# Side-chain swaps in a minibinder against a plasmid stabilization protein

The target was a plasmid stabilization protein from Campylobacterota, or possibly one domain of it: MKIIESKQFKDELRVIAFYIKKDKLSASLSFVTLLKKKIRDLKDFPYQYKKSIYFDNEEIRDMVYTGYTIVYEVNQEQNTLELLSIFNQNLPDL

The starting binder was a 68-residue miniprotein: RERLLREFLRAPNIQVARVLFERAVRRRVRRRGSAPSEEEMRALRSSFREAFASRSEEGWRRLLAMLA

The two are predicted to dock like this:
Amino acid sequence: MKIIESKQFKDELRVIAFYIKKDKLSASLSFVTLLKKKIRDLKDFPYQYKKSIYFDNEEIRDMVYTGYTIVYEVNQEQNTLELLSIFNQNLPDL
Amino acid sequence: RERLLREFLRAPNIQVARVLFERAVRRRVRRRGSAPSEEEMRALRSSFREAFASRSEEGWRRLLAMLA
Repeated sequence: MKIIESKQFKDELRVIAFYIKKDKLSASLSFVTLLKKKIRDLKDFPYQYKKSIYFDNEEIRDMVYTGYTIVYEVNQEQNTLELLSIFNQNLPDL
Repeated sequence: RERLLREFLRAPNIQVARVLFERAVRRRVRRRGSAPSEEEMRALRSSFREAFASRSEEGWRRLLAMLA
């Protein structure tokens, strides 16, 4: 199964990583590293997280990690998992 | 159509609304066999920003009409 990072996801993650880095660089690096590991683990169990509450689509799932929501879509026909968005609902717009 | 409108109205933030918008544009491309022109894309993005800023059903319906 291939992991695809959308442009939107990449841009949003960059902003979040920069936001954390302003407080502490090592926290930002740890966040990205651990997040990427959690994302790699999705390949083994792509439906382990619930259907997204934001989309009327069974293939779009919401992973929650340290207060962030990662929205992703499983495409079984193409054997891909696409990362659509990452955000924290409780933070100001980033 | 009413399903997509409901999804836009329930979007908690611009990130989710943007995912919905980009997916709707891709569906339009599949239906029509061509991408919007640069001018059309600017109009679509402007309508999207206005609809999100207002958070109104009327705003989202205007966007959806353009995407039809």

The site combined target helix residues Q8 and E12, strand residues E73, L84 and F87, and the loop residues Y54, F55 and D56. The binder met it mainly with helix 2, where V16, V19 and L20 lay against the target's nonpolar side chains and Q15 hydrogen-bonded through its backbone to target Q8. Binder R18 and R23 formed salt bridges with target E12 and E73, respectively. Earlier in the binder chain, R3 and E7 reached target D56, while P12 and N13 touched target Y54 and F87.

All structures and binding outcomes described here came from computer prediction, not from measurement. Each variant was made from, and compared with, the best design up to that point, called the parent.

## 1. Q15->L + R23->S

Against the parent, Q15->L + R23->S was predicted to make a far poorer binder. Binder Q15 had rested against target E12 and F87, and R23 had paired with target E73. Leucine lacks glutamine's polar tip, and serine is too short and uncharged to replace arginine. The variant could not be placed reliably on the target, so neither swap could be singled out.

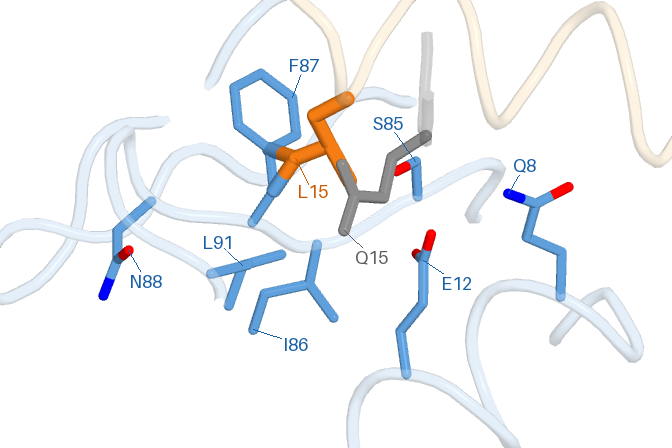
Q15->L near target Q8, E12 and F87, with the old side chain gray, the new one orange and target residues blue. Only one of the repeated predictions is pictured each time, with dashes for its possible hydrogen bonds; the text follows the consensus of the predictions, so the two can differ.

## 2. E7->D + R18->I + V19->M

E7->D + R18->I + V19->M was expected to lower affinity for the target. In helix 1, the shorter D7 gave up the glutamate's contacts with target F55 and D56 and only grazed Y54. Binder I18 still touched target Q8 but could not form the salt bridge to E12. Binder M19 extended to target V71 and S85, while V16 lost contact with target F55. The methionine's wider reach apparently did not offset these losses.

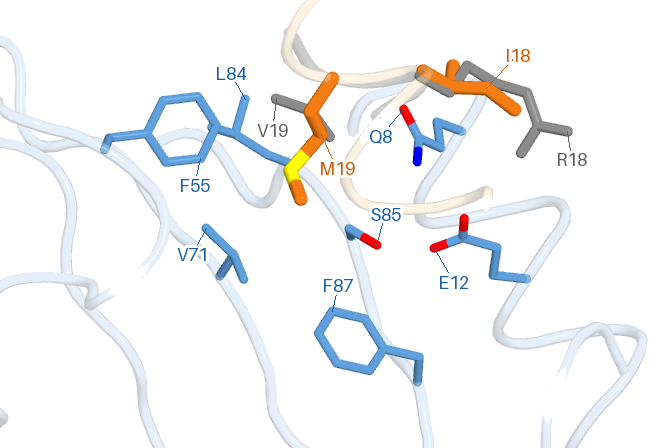
V19->M and R18->I among target Q8, E12, F55, V71 and L84.

## 3. N13->D + V19->H

Introduced into the parent, N13->D + V19->H severely impaired predicted binding. Binder N13 had lain against target F87, and V19 against F55 and L84. A charge beside an aromatic ring, or a bulky polar group in a nonpolar patch, could each be costly. With no dependable model of the complex, both explanations remained tentative.

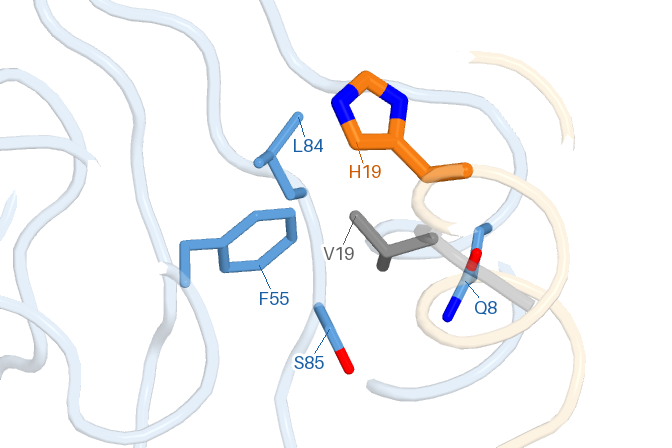
V19->H beside target Q8, F55, L84 and S85.

## 4. R3->L

R3->L was predicted to leave the binder about as good as its parent. In the binder's opening loop, leucine touched target D56 just as arginine had. The arginine had formed no salt bridge there, which may explain why its charge was dispensable. The parent was retained.

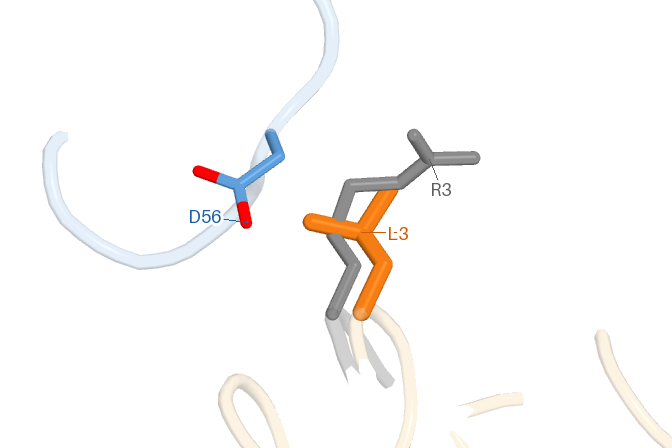
R3->L next to target D56.

## 5. R23->M

R23->M was expected to leave affinity essentially intact. The salt bridge to target E73 disappeared, but the flexible, nonpolar methionine settled against target F55 and I60. Binder R26, about a helical turn away, also paired with target E82. These gains plausibly balanced the loss, and the parent again stayed in place.

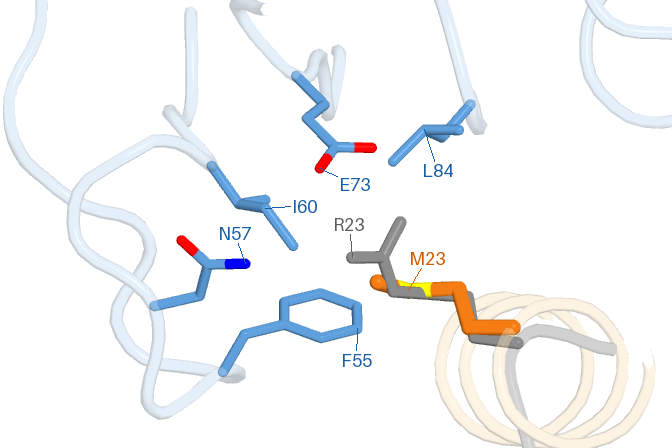
R23->M with target F55, I60, E73 and L84.

## 6. N13->L + E22->N

Swapped into the parent, N13->L + E22->N boosted predicted binding. Binder L13 kept the contact with target F87 and added Q89. In helix 2, E22 had made no lasting contact, whereas N22 hydrogen-bonded to target Q8. Elsewhere, the backbone of binder V19 bonded to that same glutamine and R26 paired with target E82, although E7 loosened from target D56 and V16 from F87.

A neutral amide may have suited the acidic site better than glutamate did, but the two swaps were not tested separately. This variant became the parent.

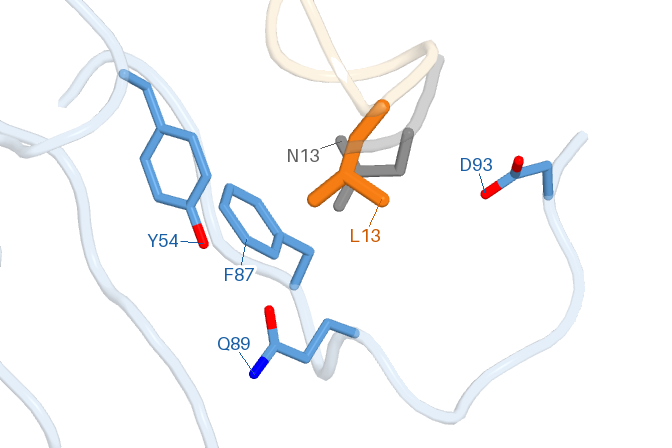
N13->L near target Y54, F87, Q89 and D93.

## 7. E7->Q

Compared with the new parent, E7->Q was predicted to give a better binder. Binder E7 had only brushed target D56, and Q7 made no persistent contact, so no new interaction accounted for the gain. Glutamine keeps glutamate's size without its charge, and may have relieved repulsion from the target aspartate. The swap was carried forward.

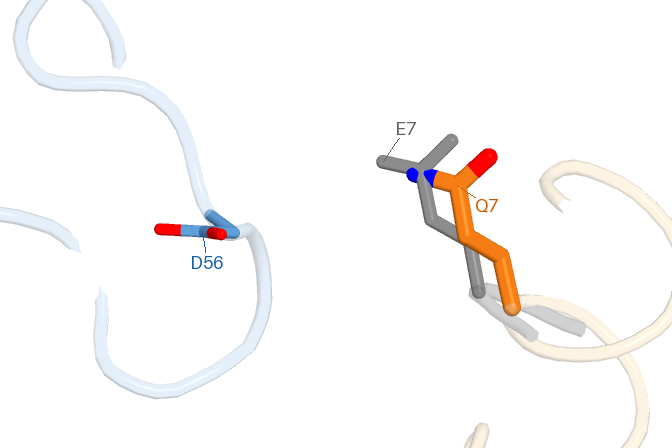
E7->Q in the vicinity of target D56.

## 8. L13->I + Q15->M + R18->V

L13->I + Q15->M + R18->V was expected to lower affinity sharply. Binder I13 still touched target F87. Binder M15 kept its backbone bond to target Q8 and its contact with F87, but lost the glutamine's contact with E12 and a hydrogen bond to the backbone of target P92. Binder V18 retained Q8 without the salt bridge to E12. Nonpolar side chains seemed a poor match for this polar edge of the site.

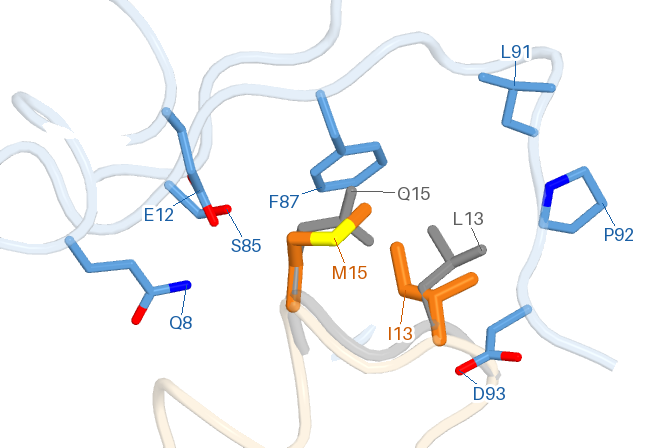
Q15->M and L13->I with target Q8, E12, F87 and P92.

## 9. R3->T

The R3->T swap did not appreciably alter predicted binding. In this parent, neither arginine nor threonine at binder position 3 held any stable contact with the target. Like the earlier leucine, threonine suggested a tolerant position. The swap was not adopted here.

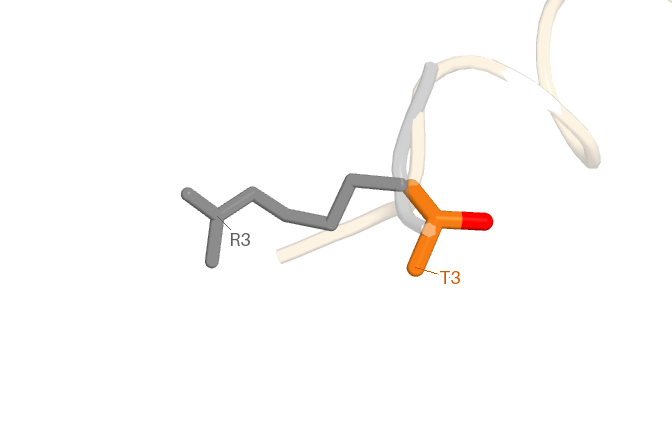
R3->T, with no target residue close enough to be drawn.

## 10. R23->A + R26->I

Relative to the parent, R23->A + R26->I was predicted to yield a much poorer binder. The two arginines had paired with target E73 and E82, and neither replacement could do so. No trustworthy binding arrangement emerged. When methionine had been tolerated at position 23, it supplied nonpolar contacts and R26 remained available; this variant probably lacked both compensations.

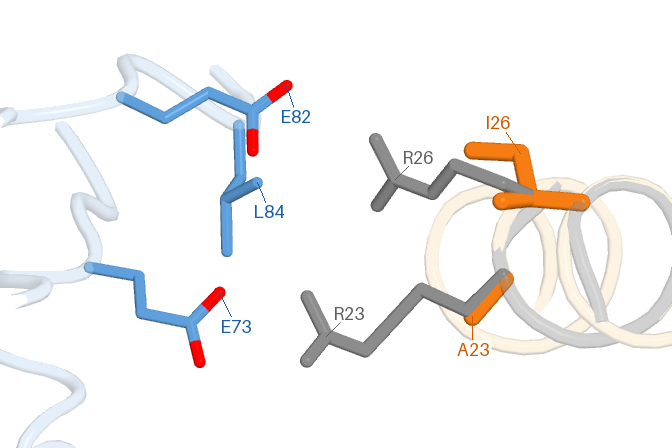
R23->A and R26->I near target E73, E82 and L84, with the variant laid onto the parent's pose.

## 11. L20->N + R23->K

L20->N + R23->K was expected to reduce affinity greatly. Binder K23 preserved the salt bridge to target E73, but N20 scarcely reached target F55, against which leucine had packed. The contacts therefore pointed toward position 20, where a small polar amide is a poor cover for a phenyl ring. A cost from the lysine could not be excluded.

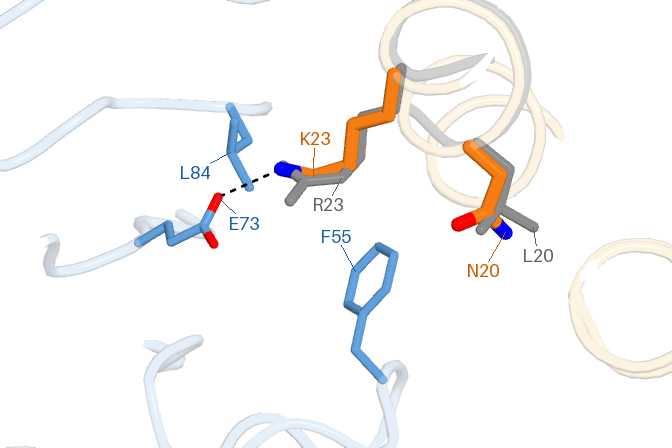
R23->K and L20->N beside target F55, E73 and L84.

## 12. L13->K + L20->W

Placed in the parent, L13->K + L20->W strongly impaired predicted binding. Binder K13 touched target F87 and Q89 and hydrogen-bonded to the backbone of N88, Q89 and L91. Binder W20 still lay on target F55, and V16 regained target F87, but R26 lost its salt bridge to target E82.

The contacts did not readily explain so large a decline. Tryptophan may have been too bulky, or removing water from the lysine may have cost more than its new bonds returned.

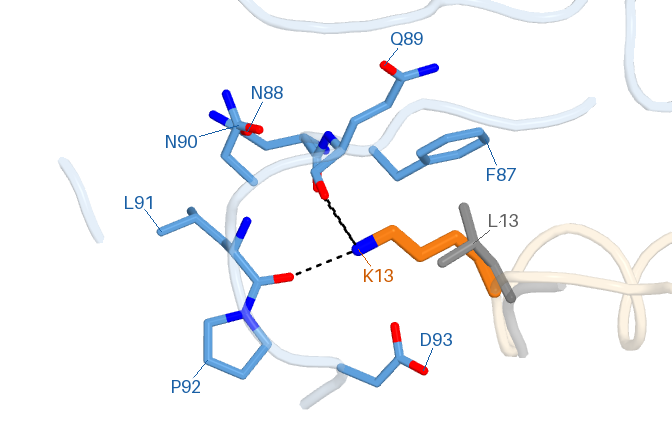
L13->K along target F87, N88, Q89 and L91.

## 13. R18->Q + N22->F + R26->P

R18->Q + N22->F + R26->P was predicted to leave a far poorer binder than the parent. The swaps removed the side chains that had bonded to target E12, Q8 and E82, respectively. Proline, which lacks a backbone amide hydrogen, might also have distorted helix 2. The modelled complex was too uncertain to separate these effects.

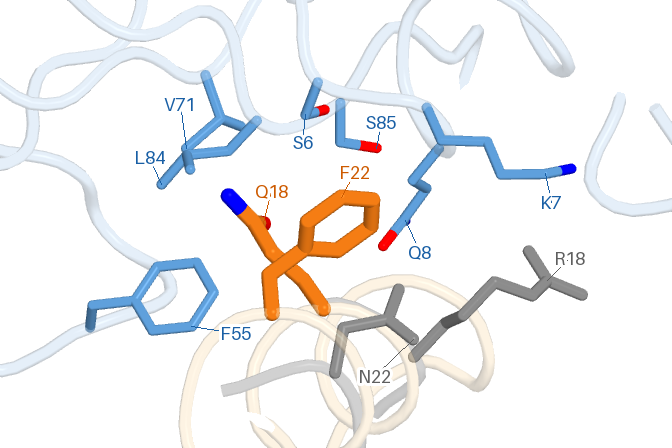
R18->Q and N22->F near target K7, Q8 and L84, with the variant laid onto the parent's pose.

## 14. R26->A

R26->A was expected to lower affinity for the target. Binder R26 had formed a salt bridge with target E82, whereas alanine made no sustained contact. Because this swap stood alone, and alanine is well suited to helices, the loss of the charge pair was the likeliest cause.

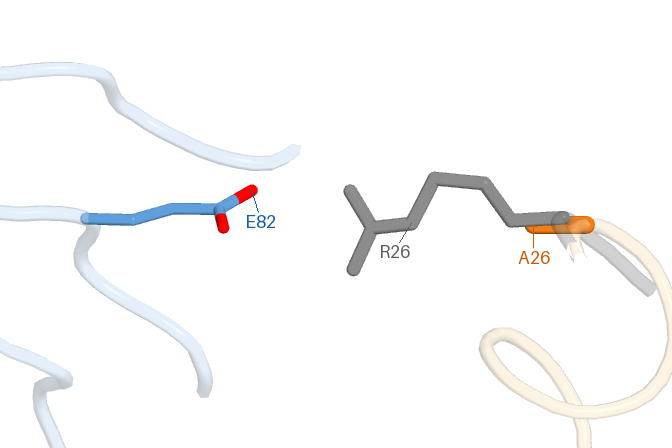
R26->A opposite target E82.

## 15. V16->I + R18->H + L20->R

Built into the parent, V16->I + R18->H + L20->R greatly weakened predicted binding. Binder I16 kept target Y54 and F55 and added F87. Binder H18 touched target Q8 but did not pair with E12. Binder R20 stayed on target F55 and hydrogen-bonded to the backbone of Y54, yet brought a charge into a nonpolar patch. That mismatch and the missing salt bridge may have outweighed the added contacts.

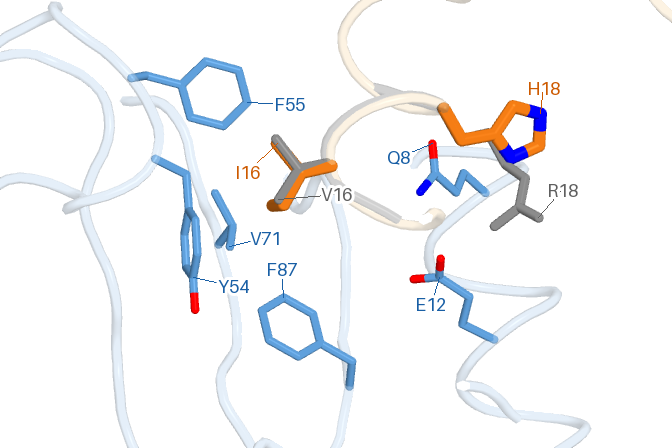
V16->I and R18->H with target Q8, E12, Y54, F55 and F87.

## 16. R18->K + N22->L

Against the parent, R18->K + N22->L was predicted to make a much poorer binder. Although still positive, binder K18 did not reproduce the salt bridge to target E12, and L22 could not hydrogen-bond to target Q8. Both new side chains only skimmed Q8. Side-chain shape and hydrogen bonding thus appeared to matter here, beyond charge alone.

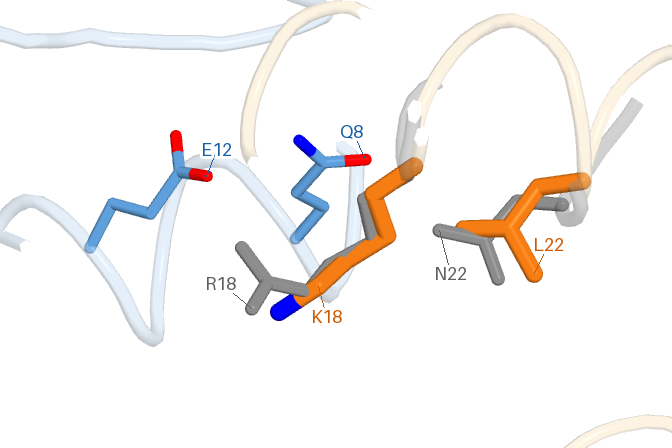
R18->K and N22->L beside target Q8 and E12.

## 17. Q15->T + V16->L + R23->D

Q15->T + V16->L + R23->D was expected to lower affinity steeply. The short T15 kept its backbone bond to target Q8 but no longer reached E12, F87 or P92. Binder L16 added target F87 to its contacts with Y54 and F55. Binder D23 lost hold of the target and put a negative charge where arginine had paired with E73. The changes at positions 15 and 23 were both plausible causes.

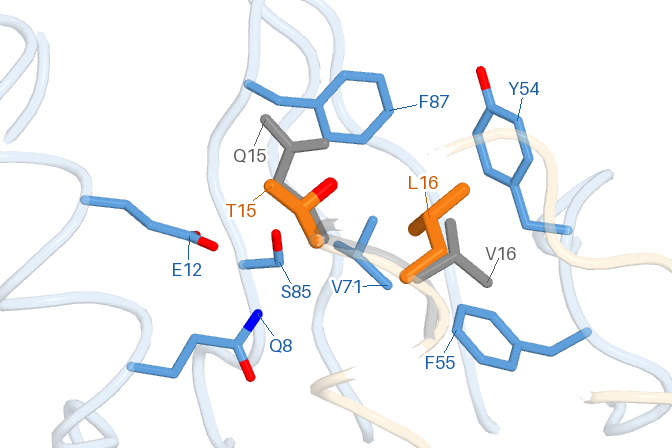
Q15->T and V16->L among target Q8, E12, Y54, F55 and F87.

## 18. R3->T + L13->N + R45->E

Swapped into the parent, R3->T + L13->N + R45->E boosted predicted binding. The restored N13 touched target F87 as leucine had, and neither position 3 nor position 45, in helix 3, made lasting target contact before or after. Elsewhere, binder E2 met target D56 and bonded to it through its own backbone, and R10 hydrogen-bonded to the backbone of target I53. Binder R18 lost its salt bridge to target E12.

The gain may have been indirect, arising from a shift in the binder's first helix. R3->T alone had made little difference, and no single swap could be credited. All three were kept.

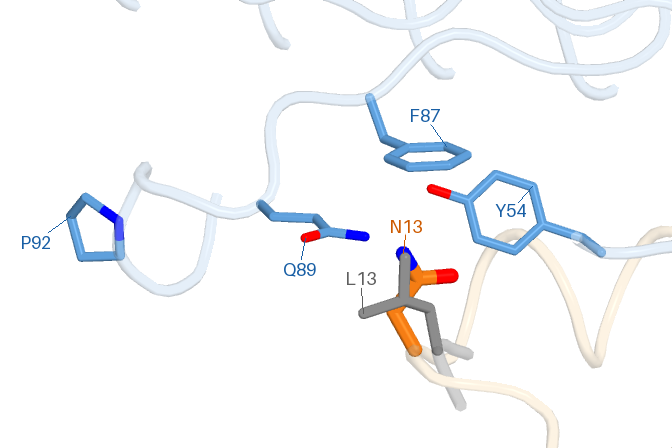
L13->N near target Y54, F87, Q89 and P92.

## The resulting design

Variant 18 was the best design overall: RETLLRQFLRAPNIQVARVLFNRAVRRRVRRRGSAPSEEEMRALESSFREAFASRSEEGWRRLLAMLA

It differed from the start by R3->T + E7->Q + E22->N + R45->E, position 13 having returned to asparagine. It was predicted to bind far better than the starting design, and its interface was modelled with confidence.

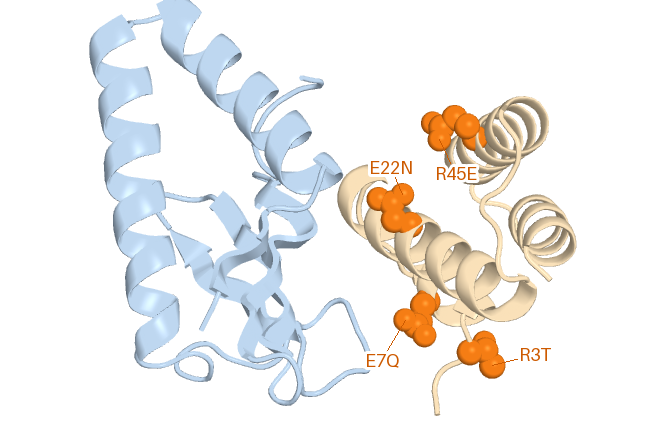
The whole final complex, with the target pale blue, the binder pale orange and the side chains that differ from the start as orange spheres.

## What this target wants from a binder

The predictions favored a helix with a nonpolar center and polar flanks. Binder V16, V19 and L20 covered target Y54, F55, L84 and F87, helped by P12 and N13 in the preceding loop. Moderately sized aliphatic residues suited the three central positions. Every variant with a larger, polar or charged replacement there fared worse, though each also carried other swaps.

On one flank, the models favored Q15, R18 and N22 around target Q8 and E12: long polar side chains at 15 and 18, and a neutral hydrogen-bonding amide at 22. On the other, they favored a long side chain at 23, either arginine to pair with target E73 or methionine to reach F55 and I60. Arginine was preferred to alanine at 26, near target E82, although neither that salt bridge nor the one from R18 persisted in the final model.

At the periphery, binder E2 and R10 hydrogen-bonded to the target's I53 to D56 loop. Glutamine was favored over glutamate at position 7, while position 3 was tolerant. The predictions argued against short or acidic residues at 23, against stripping polar groups from around target Q8, and against assuming that extra contacts alone make a better binder.